Researcher: The target is an AsnC/Lrp ligand binding domain-containing transcription regulator from Rhodobacterales: MSTCVFIQIRCKPGTTYKVAEEIALREIHSELYSTSGEYDLLMKLYIPGDEDVGKYINDHLLVIENIERSLTTMTFKVF

The starting antibody Fv, with heavy (HC) and light (LC) chains each numbered sequentially, is: VH: QITLKESGPTLVKPTQTLTLTCTFSGFSLSRKGVGISWIRQPPGKALEWLASIDYDDDKDNNPSLKSRLTVTKDTSKNQVVLTMTNMDPVDTATYYCARSLGLFGSGFLFTVWGQGTLVTVSS VL: DIQMTQSPSSLSTSVGDRVTITCRASQGINEGLAWYQQKPGKAPKLLIYAADSLRSGVASRFSGSGSGTDFTFTISSLQPEDVATYFCQQRYSSPVTFGQGTKLEIK

Here is the predicted structure of the unmutated complex.
Amino acid sequence: MSTCVFIQIRCKPGTTYKVAEEIALREIHSELYSTSGEYDLLMKLYIPGDEDVGKYINDHLLVIENIERSLTTMTFKVF
Amino acid sequence: QITLKESGPTLVKPTQTLTLTCTFSGFSLSRKGVGISWIRQPPGKALEWLASIDYDDDKDNNPSLKSRLTVTKDTSKNQVVLTMTNMDPVDTATYYCARSLGLFGSGFLFTVWGQGTLVTVSS
Amino acid sequence: DIQMTQSPSSLSTSVGDRVTITCRASQGINEGLAWYQQKPGKAPKLLIYAADSLRSGVASRFSGSGSGTDFTFTISSLQPEDVATYFCQQRYSSPVTFGQGTKLEIK
């Protein structure tokens, strides 16, 4: 069973499209949006149920250049 | 592992319709920005983008060939089909299908390619 | 349509040599350029996008540079497995267009 998480990503100025394209090339996301405000991207992804969530994000997302900050929101139930 | 493979006839007579099938595995056409594109290369010439189709059935055809091309998909079979009408000897080329990525108005990247199939148009 | 002109059309050099391939666009394309490798009898492979961004899993000896109309692809130290045809592609405007390729061989 997979875990659904949402991740807000803040990119270095002028690099949002490069970060988005690298995420897409790695195919780790379910959905990816550009957003306004403190963060530049909102990503929905499913993490395999046998994986440590923090390690998975570090290994697959945070290795990508030009990410300044990320904020992960865990989900518990779909209505 | 993502793979794509082109299948169809290797010899077509002038005026006939070419039908090529791209069978892919290792991904689905369910993500925004992800599609399948057809590209060809005539002998000794540059590659030419032909057409694309995405997860939402949005289609984009090279304007120079638009009236001759139809692209359709069958996601239950992981297949995309190219149909090209009124074939002519100048259409002799290697035909490729590729997984394409287009985000934020950046145009297409062709991230994984099939090995291609040579289609010869002669009488 | 934007024409892409590659040079040289073919190149033969030795293992360990630095290889440089150029690609010129008929009009400005900003950084909207990709580089592909196609080994004999194999499918093309995307190496570089956005002119200078190396795709994950591609060897660090490959690099790209340029903006506007003039672009360069470099192999810092040629390896035997690098025998292939290399081609550039613009993705700035539709229809996307390709260079005619550069065939790279080892002496």
């Amino acid at each position: 069973m997979s875990t659904c998480v949402f991740i807000q990503i803040r990119c270095k100025p002028g690099t949002t499209y490069k970060v988005a394209e690298e995420i897409a090339l790695r195919e780790i996301h379910s959905e990816l949006y550009s957003t306004s405000g403190e963060y530049d991207l909102l990503m929905k992804l499913y993490i395999p149920g046998d994986e440590d969530v923090g390690k998975y994000i570090n290994d697959h997302l945070l290795v990508i250049e030009n990410i300044e900050r990320s904020l992960t929101t865990m989900t518990f139930k779909v209505f | 592992q993502i793979t794509l493979k082109e299948s169809g006839p290797t010899l077509v007579k002038p005026t006939q319709t070419l039908t090529l099938t791209c069978t892919f595995s290792g991904f689905s056409l369910s993500r925004k920005g992800v599609g399948i594109s057809w590209i060809r290369q005539p002998p000794g010439k540059a590659l030419e983008w032909l057409a694309s189709i995405d997860y939402d059935d949005d289609k984009d055809n090279n304007p120079s060939l638009k009236s001759r091309l139809t692209v359709t998909k069958d996601t239950s079979k992981n297949q995309v089909v190219l149909t090209m009408t009124n074939m002519d000897p100048v259409d002799t080329a290697t035909y490729y299908c590729a997984r394409s990525l287009g985000l934020f108005g950046s145009g297409f990247l062709f991230t994984v390619w099939g090995q291609g199939t040579l289609v010869t148009v002669s009488s | 349509d934007i024409q892409m002109t590659q040079s040289p059309s073919s190149l033969s050099t030795s293992v360990g040599d630095r290889v440089t391939i150029t690609c010129r666009a008929s009009q400005g394309i900003n950084e909207g350029l990709a580089w592909y490798q196609q080994k004999p009898g194999k499918a093309p492979k995307l190496l570089i996008y956005a002119a200078d961004s190396l795709r994950s899993g591609v060897a660090s000896r490959f690099s790209g540079s340029g903006s506007g109309t003039d672009f360069t692809f470099t192999i810092s130290s040629l390896q035997p497995e690098d025998v292939a045809t290399y081609f550039c592609q613009q993705r700035y405007s539709s229809p996307v267009t390709f260079g005619q390729g550069t065939k790279l061989e080892i002496k």

Modeller: Every structure and binding outcome here comes from prediction, with nothing measured.

Researcher: What does HC S106→G + LC G32→I do in round one?

Modeller: It ranks about level with the start, which stays in place. CDR-H3 loses a hydroxyl and CDR-L1 gains a branched hydrophobic side chain, but neither design docks reliably enough to assign contacts.

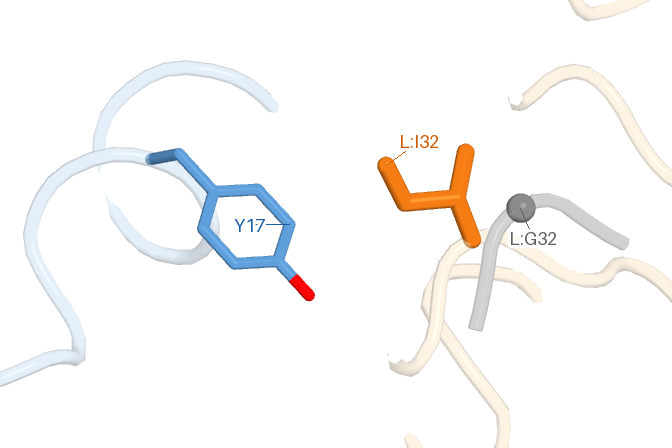
LC G32→I is shown with target Y17, with the old side chain gray, the new one orange and target residues blue. Dashes in these pictures mark polar contacts in a single prediction; the text follows the consensus of the predictions, so the two can differ.

Researcher: And HC L103→K?

Modeller: Predicted affinity hardly moves, so the start remains the reference. With a positive charge replacing this CDR-H3 leucine, the antibody's placement is still uncertain.

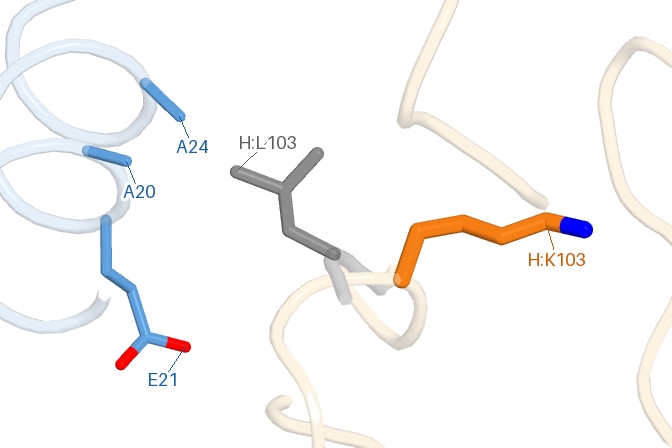
HC L103→K appears with target A20, E21 and A24.

Researcher: What about LC G32→I + LC R91→Y?

Modeller: The pair scores alongside the start and is dropped. Adding bulk in CDR-L1 while trading a CDR-L3 charge for an aromatic ring yields no dependable binding mode.

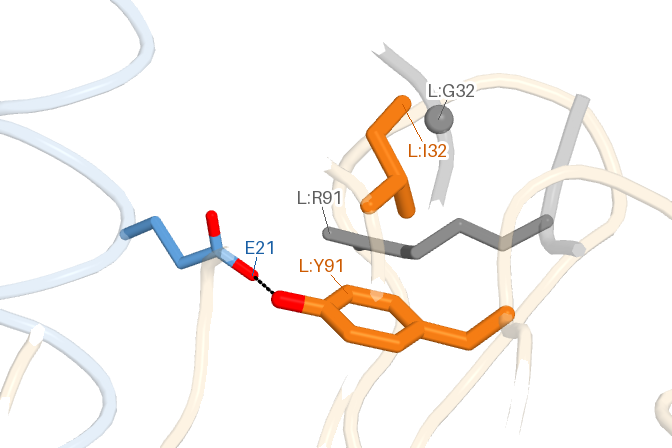
LC G32→I + LC R91→Y is shown with target E21.

Researcher: How does HC K32→Q + HC G33→F fare?

Modeller: It ranks better and becomes the best design so far. A defined pose emerges, with both CDR-H1 residues on the target. HC Q32 rests against target H29 and hydrogen-bonds to the backbone of target L32, in a strand. HC F33 lies against target H29 and L32. The ring plausibly supplies nonpolar surface that glycine lacks, while the amide suits an exposed backbone, but their contributions can't be separated.

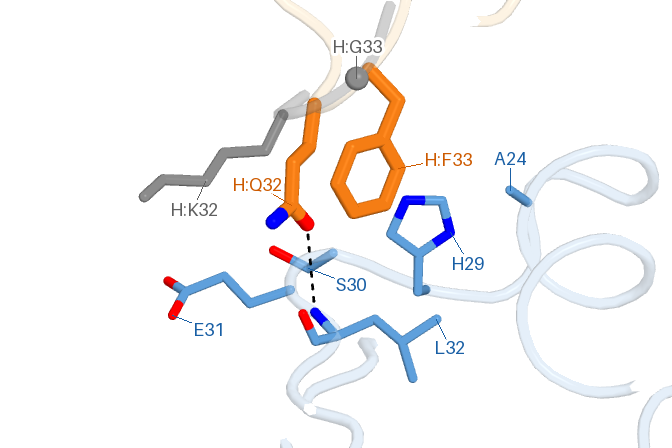
HC K32→Q + HC G33→F appears with target A24, H29, S30, E31 and L32.

Researcher: On that design, what does LC R91→Y do?

Modeller: There is no clear predicted gain or loss, and arginine stays. Its salt bridge to target E21 gives way to tyrosine packing against target L25. LC Y49 also loses contact with target E21, and LC D52 loses its salt bridge to target K18. The new nonpolar contact may offset those losses.

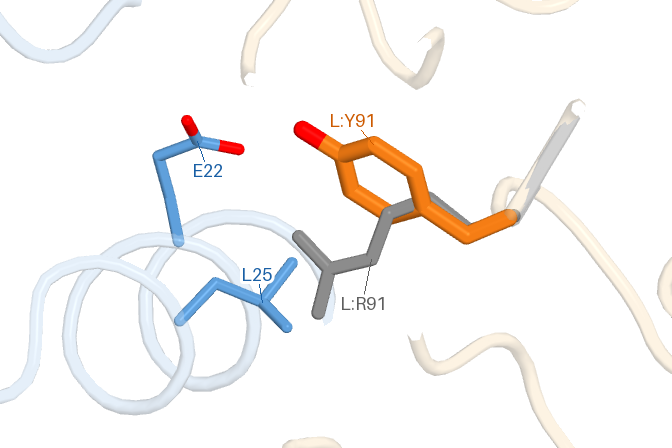
LC R91→Y is shown with target E22 and L25, with the old binder overlaid on the new pose.

Researcher: What comes of HC D56→R + LC G32→I?

Modeller: Predicted affinity rises, and both changes carry forward. Neither position, in CDR-H2 and CDR-L1 respectively, consistently touches the target before or after. Elsewhere, HC F33 gains target A24, HC L101 shifts from target A24 to E27, and HC S106 forms a hydrogen bond to target E21. LC Y49 loses its contacts with target E21 and E22. The benefit could be indirect, through loop shape or a more positive charge facing an acidic site, and neither change can take sole credit.

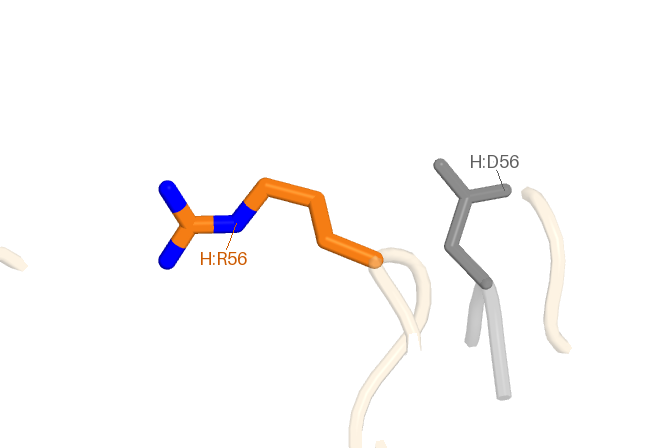
HC D56→R is shown, with no target residue near enough to draw.

Researcher: And the neighbouring HC D57→G?

Modeller: It roughly ties with the best design so far and isn't kept. Neither aspartate nor glycine holds a target contact here, and LC Y49 loses its packing against target R26 without evident cost.

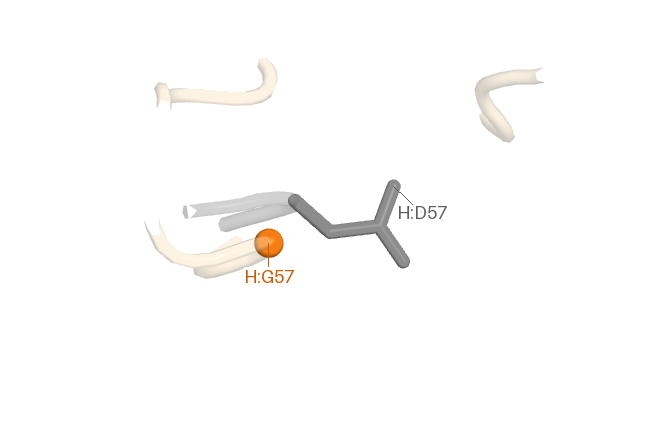
HC D57→G appears without any target residue in drawing range.

Researcher: What happens with HC R31→N + HC L101→R?

Modeller: The predicted loss is large, and the pair is discarded. Beforehand, HC R31 in CDR-H1 forms a salt bridge with target E27 and a hydrogen bond to the backbone of target H29, while HC L101 in CDR-H3 sits against target L25 and E27. Afterwards, no reliable pose remains. A long, charged arginine may fit the leucine's place poorly, though this round isolates neither change.

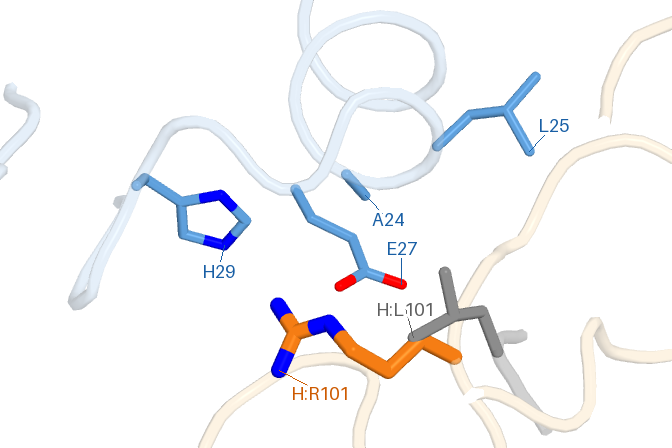
HC L101→R is shown with target A24, L25, E27 and H29.

Researcher: How about HC S106→H?

Modeller: The ranking is essentially unchanged, so serine stays. Its hydrogen bond to target E21 becomes a glancing histidine contact, suggesting that the bond is dispensable.

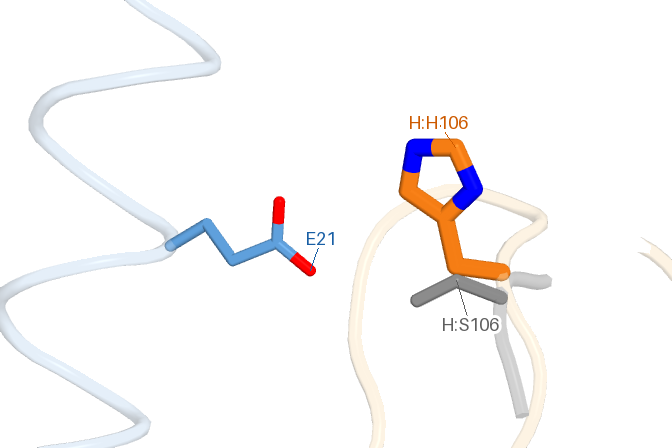
HC S106→H appears with target E21.

Researcher: Where does HC L103→I + HC T111→P land?

Modeller: It scores below the best design so far and is set aside. HC L103 packs against A20 and E21 on the target helix, whereas isoleucine only grazes target Y17, A20, E21 and A24. HC T111 brushes target E27, while proline settles against target L25. HC S106 also loses its hydrogen bond to target E21. Isoleucine's branching near the backbone may loosen the fit, or proline may reshape CDR-H3.

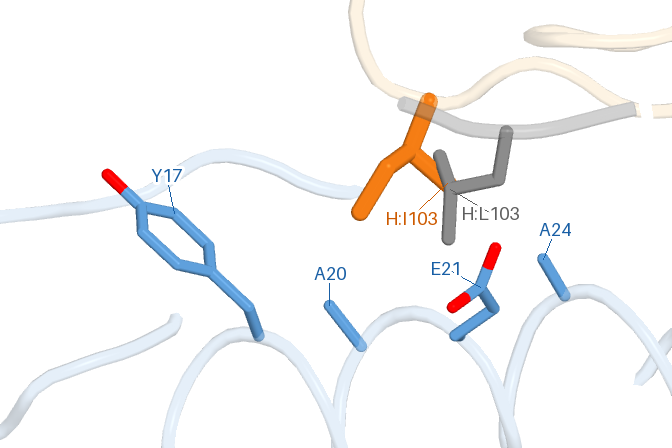
HC L103→I is shown with target Y17, A20, E21 and A24.

Researcher: What does the reversal HC Q32→K + HC F33→G give?

Modeller: Predicted affinity falls sharply, so glutamine and phenylalanine stay. In the best design so far, HC Q32 lies against target E31 and hydrogen-bonds to the backbone of target L32, and HC F33 covers target A24, H29 and L32. Without them the docking becomes uncertain again, which suggests that the pair anchors it.

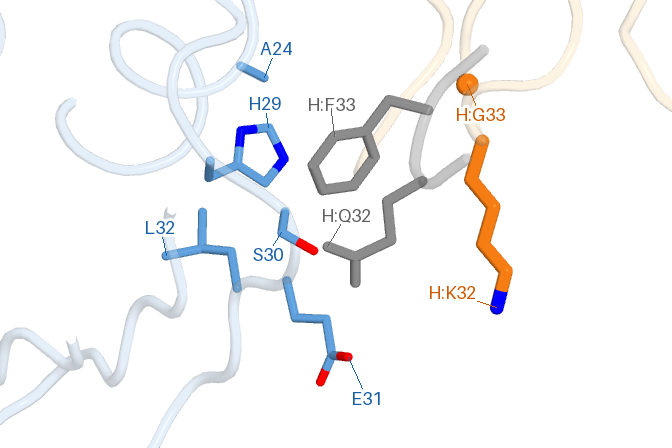
HC Q32→K + HC F33→G appears with target A24, H29, S30, E31 and L32.

Researcher: And HC R31→T + HC F104→M?

Modeller: That ranks far worse and is dropped. HC R31 engages target E27 and H29 beforehand, while HC F104 in CDR-H3 has no lasting contact. The variant can't be placed with confidence, so its contacts don't reveal which change is responsible.

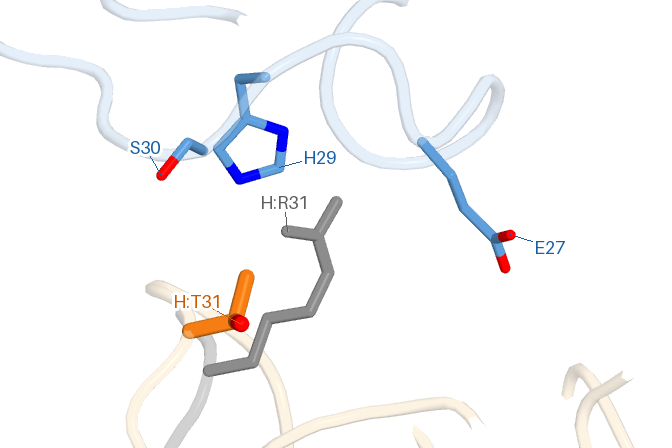
HC R31→T is shown with target E27, H29 and S30.

Researcher: What about HC R31→Q alone?

Modeller: Predicted affinity holds about steady, and arginine is retained. Glutamine gives up both the salt bridge to target E27 and the hydrogen bond to target H29, with no stable replacement. Losing those bonds therefore seems insufficient to explain the asparagine and threonine rounds. Side-chain shape or the accompanying changes may matter there.

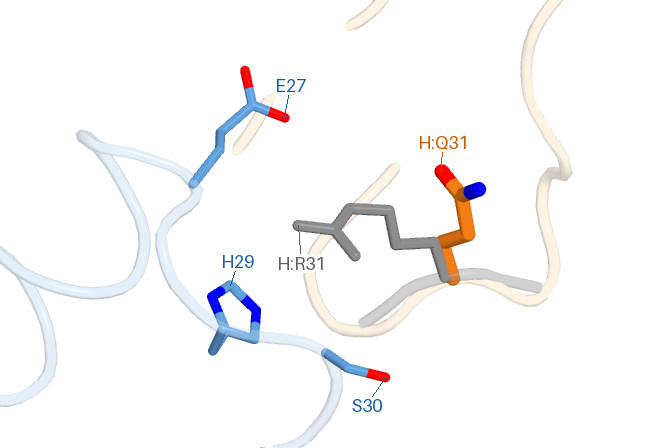
HC R31→Q appears with target E27, H29 and S30.

Researcher: How does HC F104→G compare?

Modeller: It scores above the best design so far and takes its place. Neither residue keeps a hold on the target, so contacts don't explain the gain. Glycine might let CDR-H3 turn more easily.

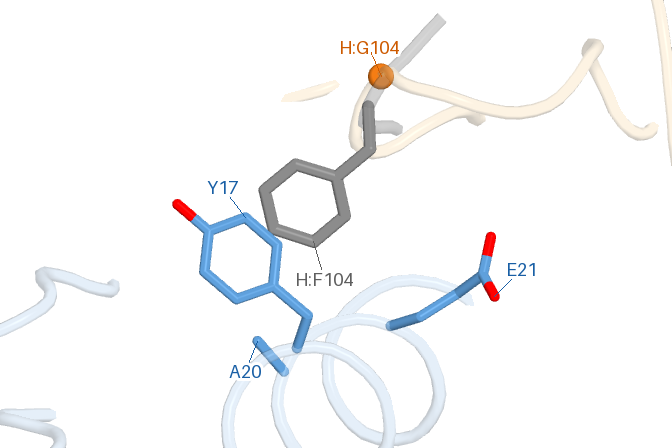
HC F104→G is shown with target Y17, A20 and E21.

Researcher: What follows from HC I36→V + LC S93→V?

Modeller: It ranks about the same, and neither change is adopted. These CDR-H1 and CDR-L3 positions make no persistent target contact in either version.

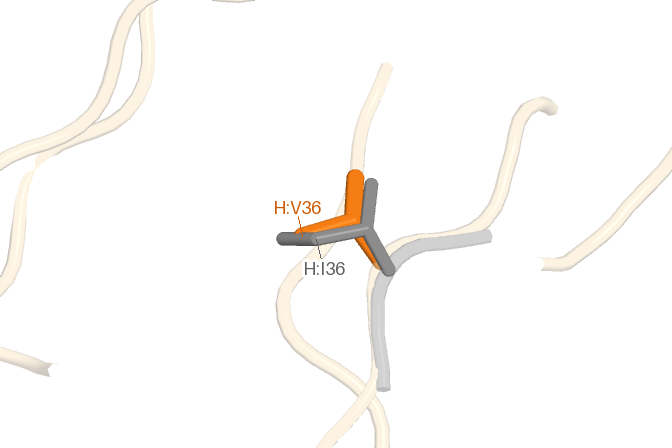
HC I36→V appears with no target residue close enough to include.

Researcher: Which design is best overall?

Modeller: The one carrying HC K32→Q + HC G33→F + HC D56→R + HC F104→G + LC G32→I. It ranks far better than the start, with moderate confidence in its predicted interface. Its sequence is: VH: QITLKESGPTLVKPTQTLTLTCTFSGFSLSRQFVGISWIRQPPGKALEWLASIDYRDDKDNNPSLKSRLTVTKDTSKNQVVLTMTNMDPVDTATYYCARSLGLGGSGFLFTVWGQGTLVTVSS VL: DIQMTQSPSSLSTSVGDRVTITCRASQGINEILAWYQQKPGKAPKLLIYAADSLRSGVASRFSGSGSGTDFTFTISSLQPEDVATYFCQQRYSSPVTFGQGTKLEIK

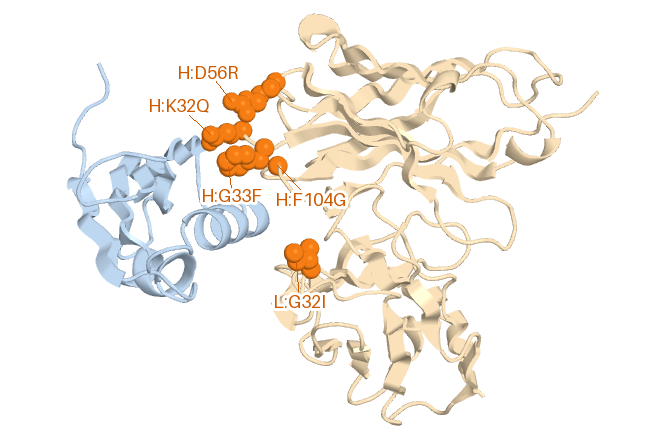
The whole final complex has the target in pale blue, the binder in pale orange and side chains that differ from the start as orange spheres.

Researcher: What does this target want from a binder?

Modeller: The predictions favor an amide at HC 32 together with an aromatic ring at HC 33, bonding to the backbone of target L32 and covering target A24, H29 and L32. Nonpolar side chains line the target helix: HC L103 meets A20 and E21, while HC L101, HC L109 and LC Y49 gather around L25. Arginines answer the target's acids, with HC R31, HC R99 and LC R55 pairing with E27, and LC R91 with E21.

Some of those contacts are untested, and others look flexible, since glutamine at HC 31 and tyrosine at LC 91 are tolerated, as is histidine at HC 106. Away from direct contact, the predictions prefer glycine at HC 104 and the combination of HC R56 with LC I32.

They argue against reverting HC 32 and 33, and against HC R31→N + HC L101→R, HC R31→T + HC F104→M and, less strongly, HC L103→I + HC T111→P, each judged only as a pair.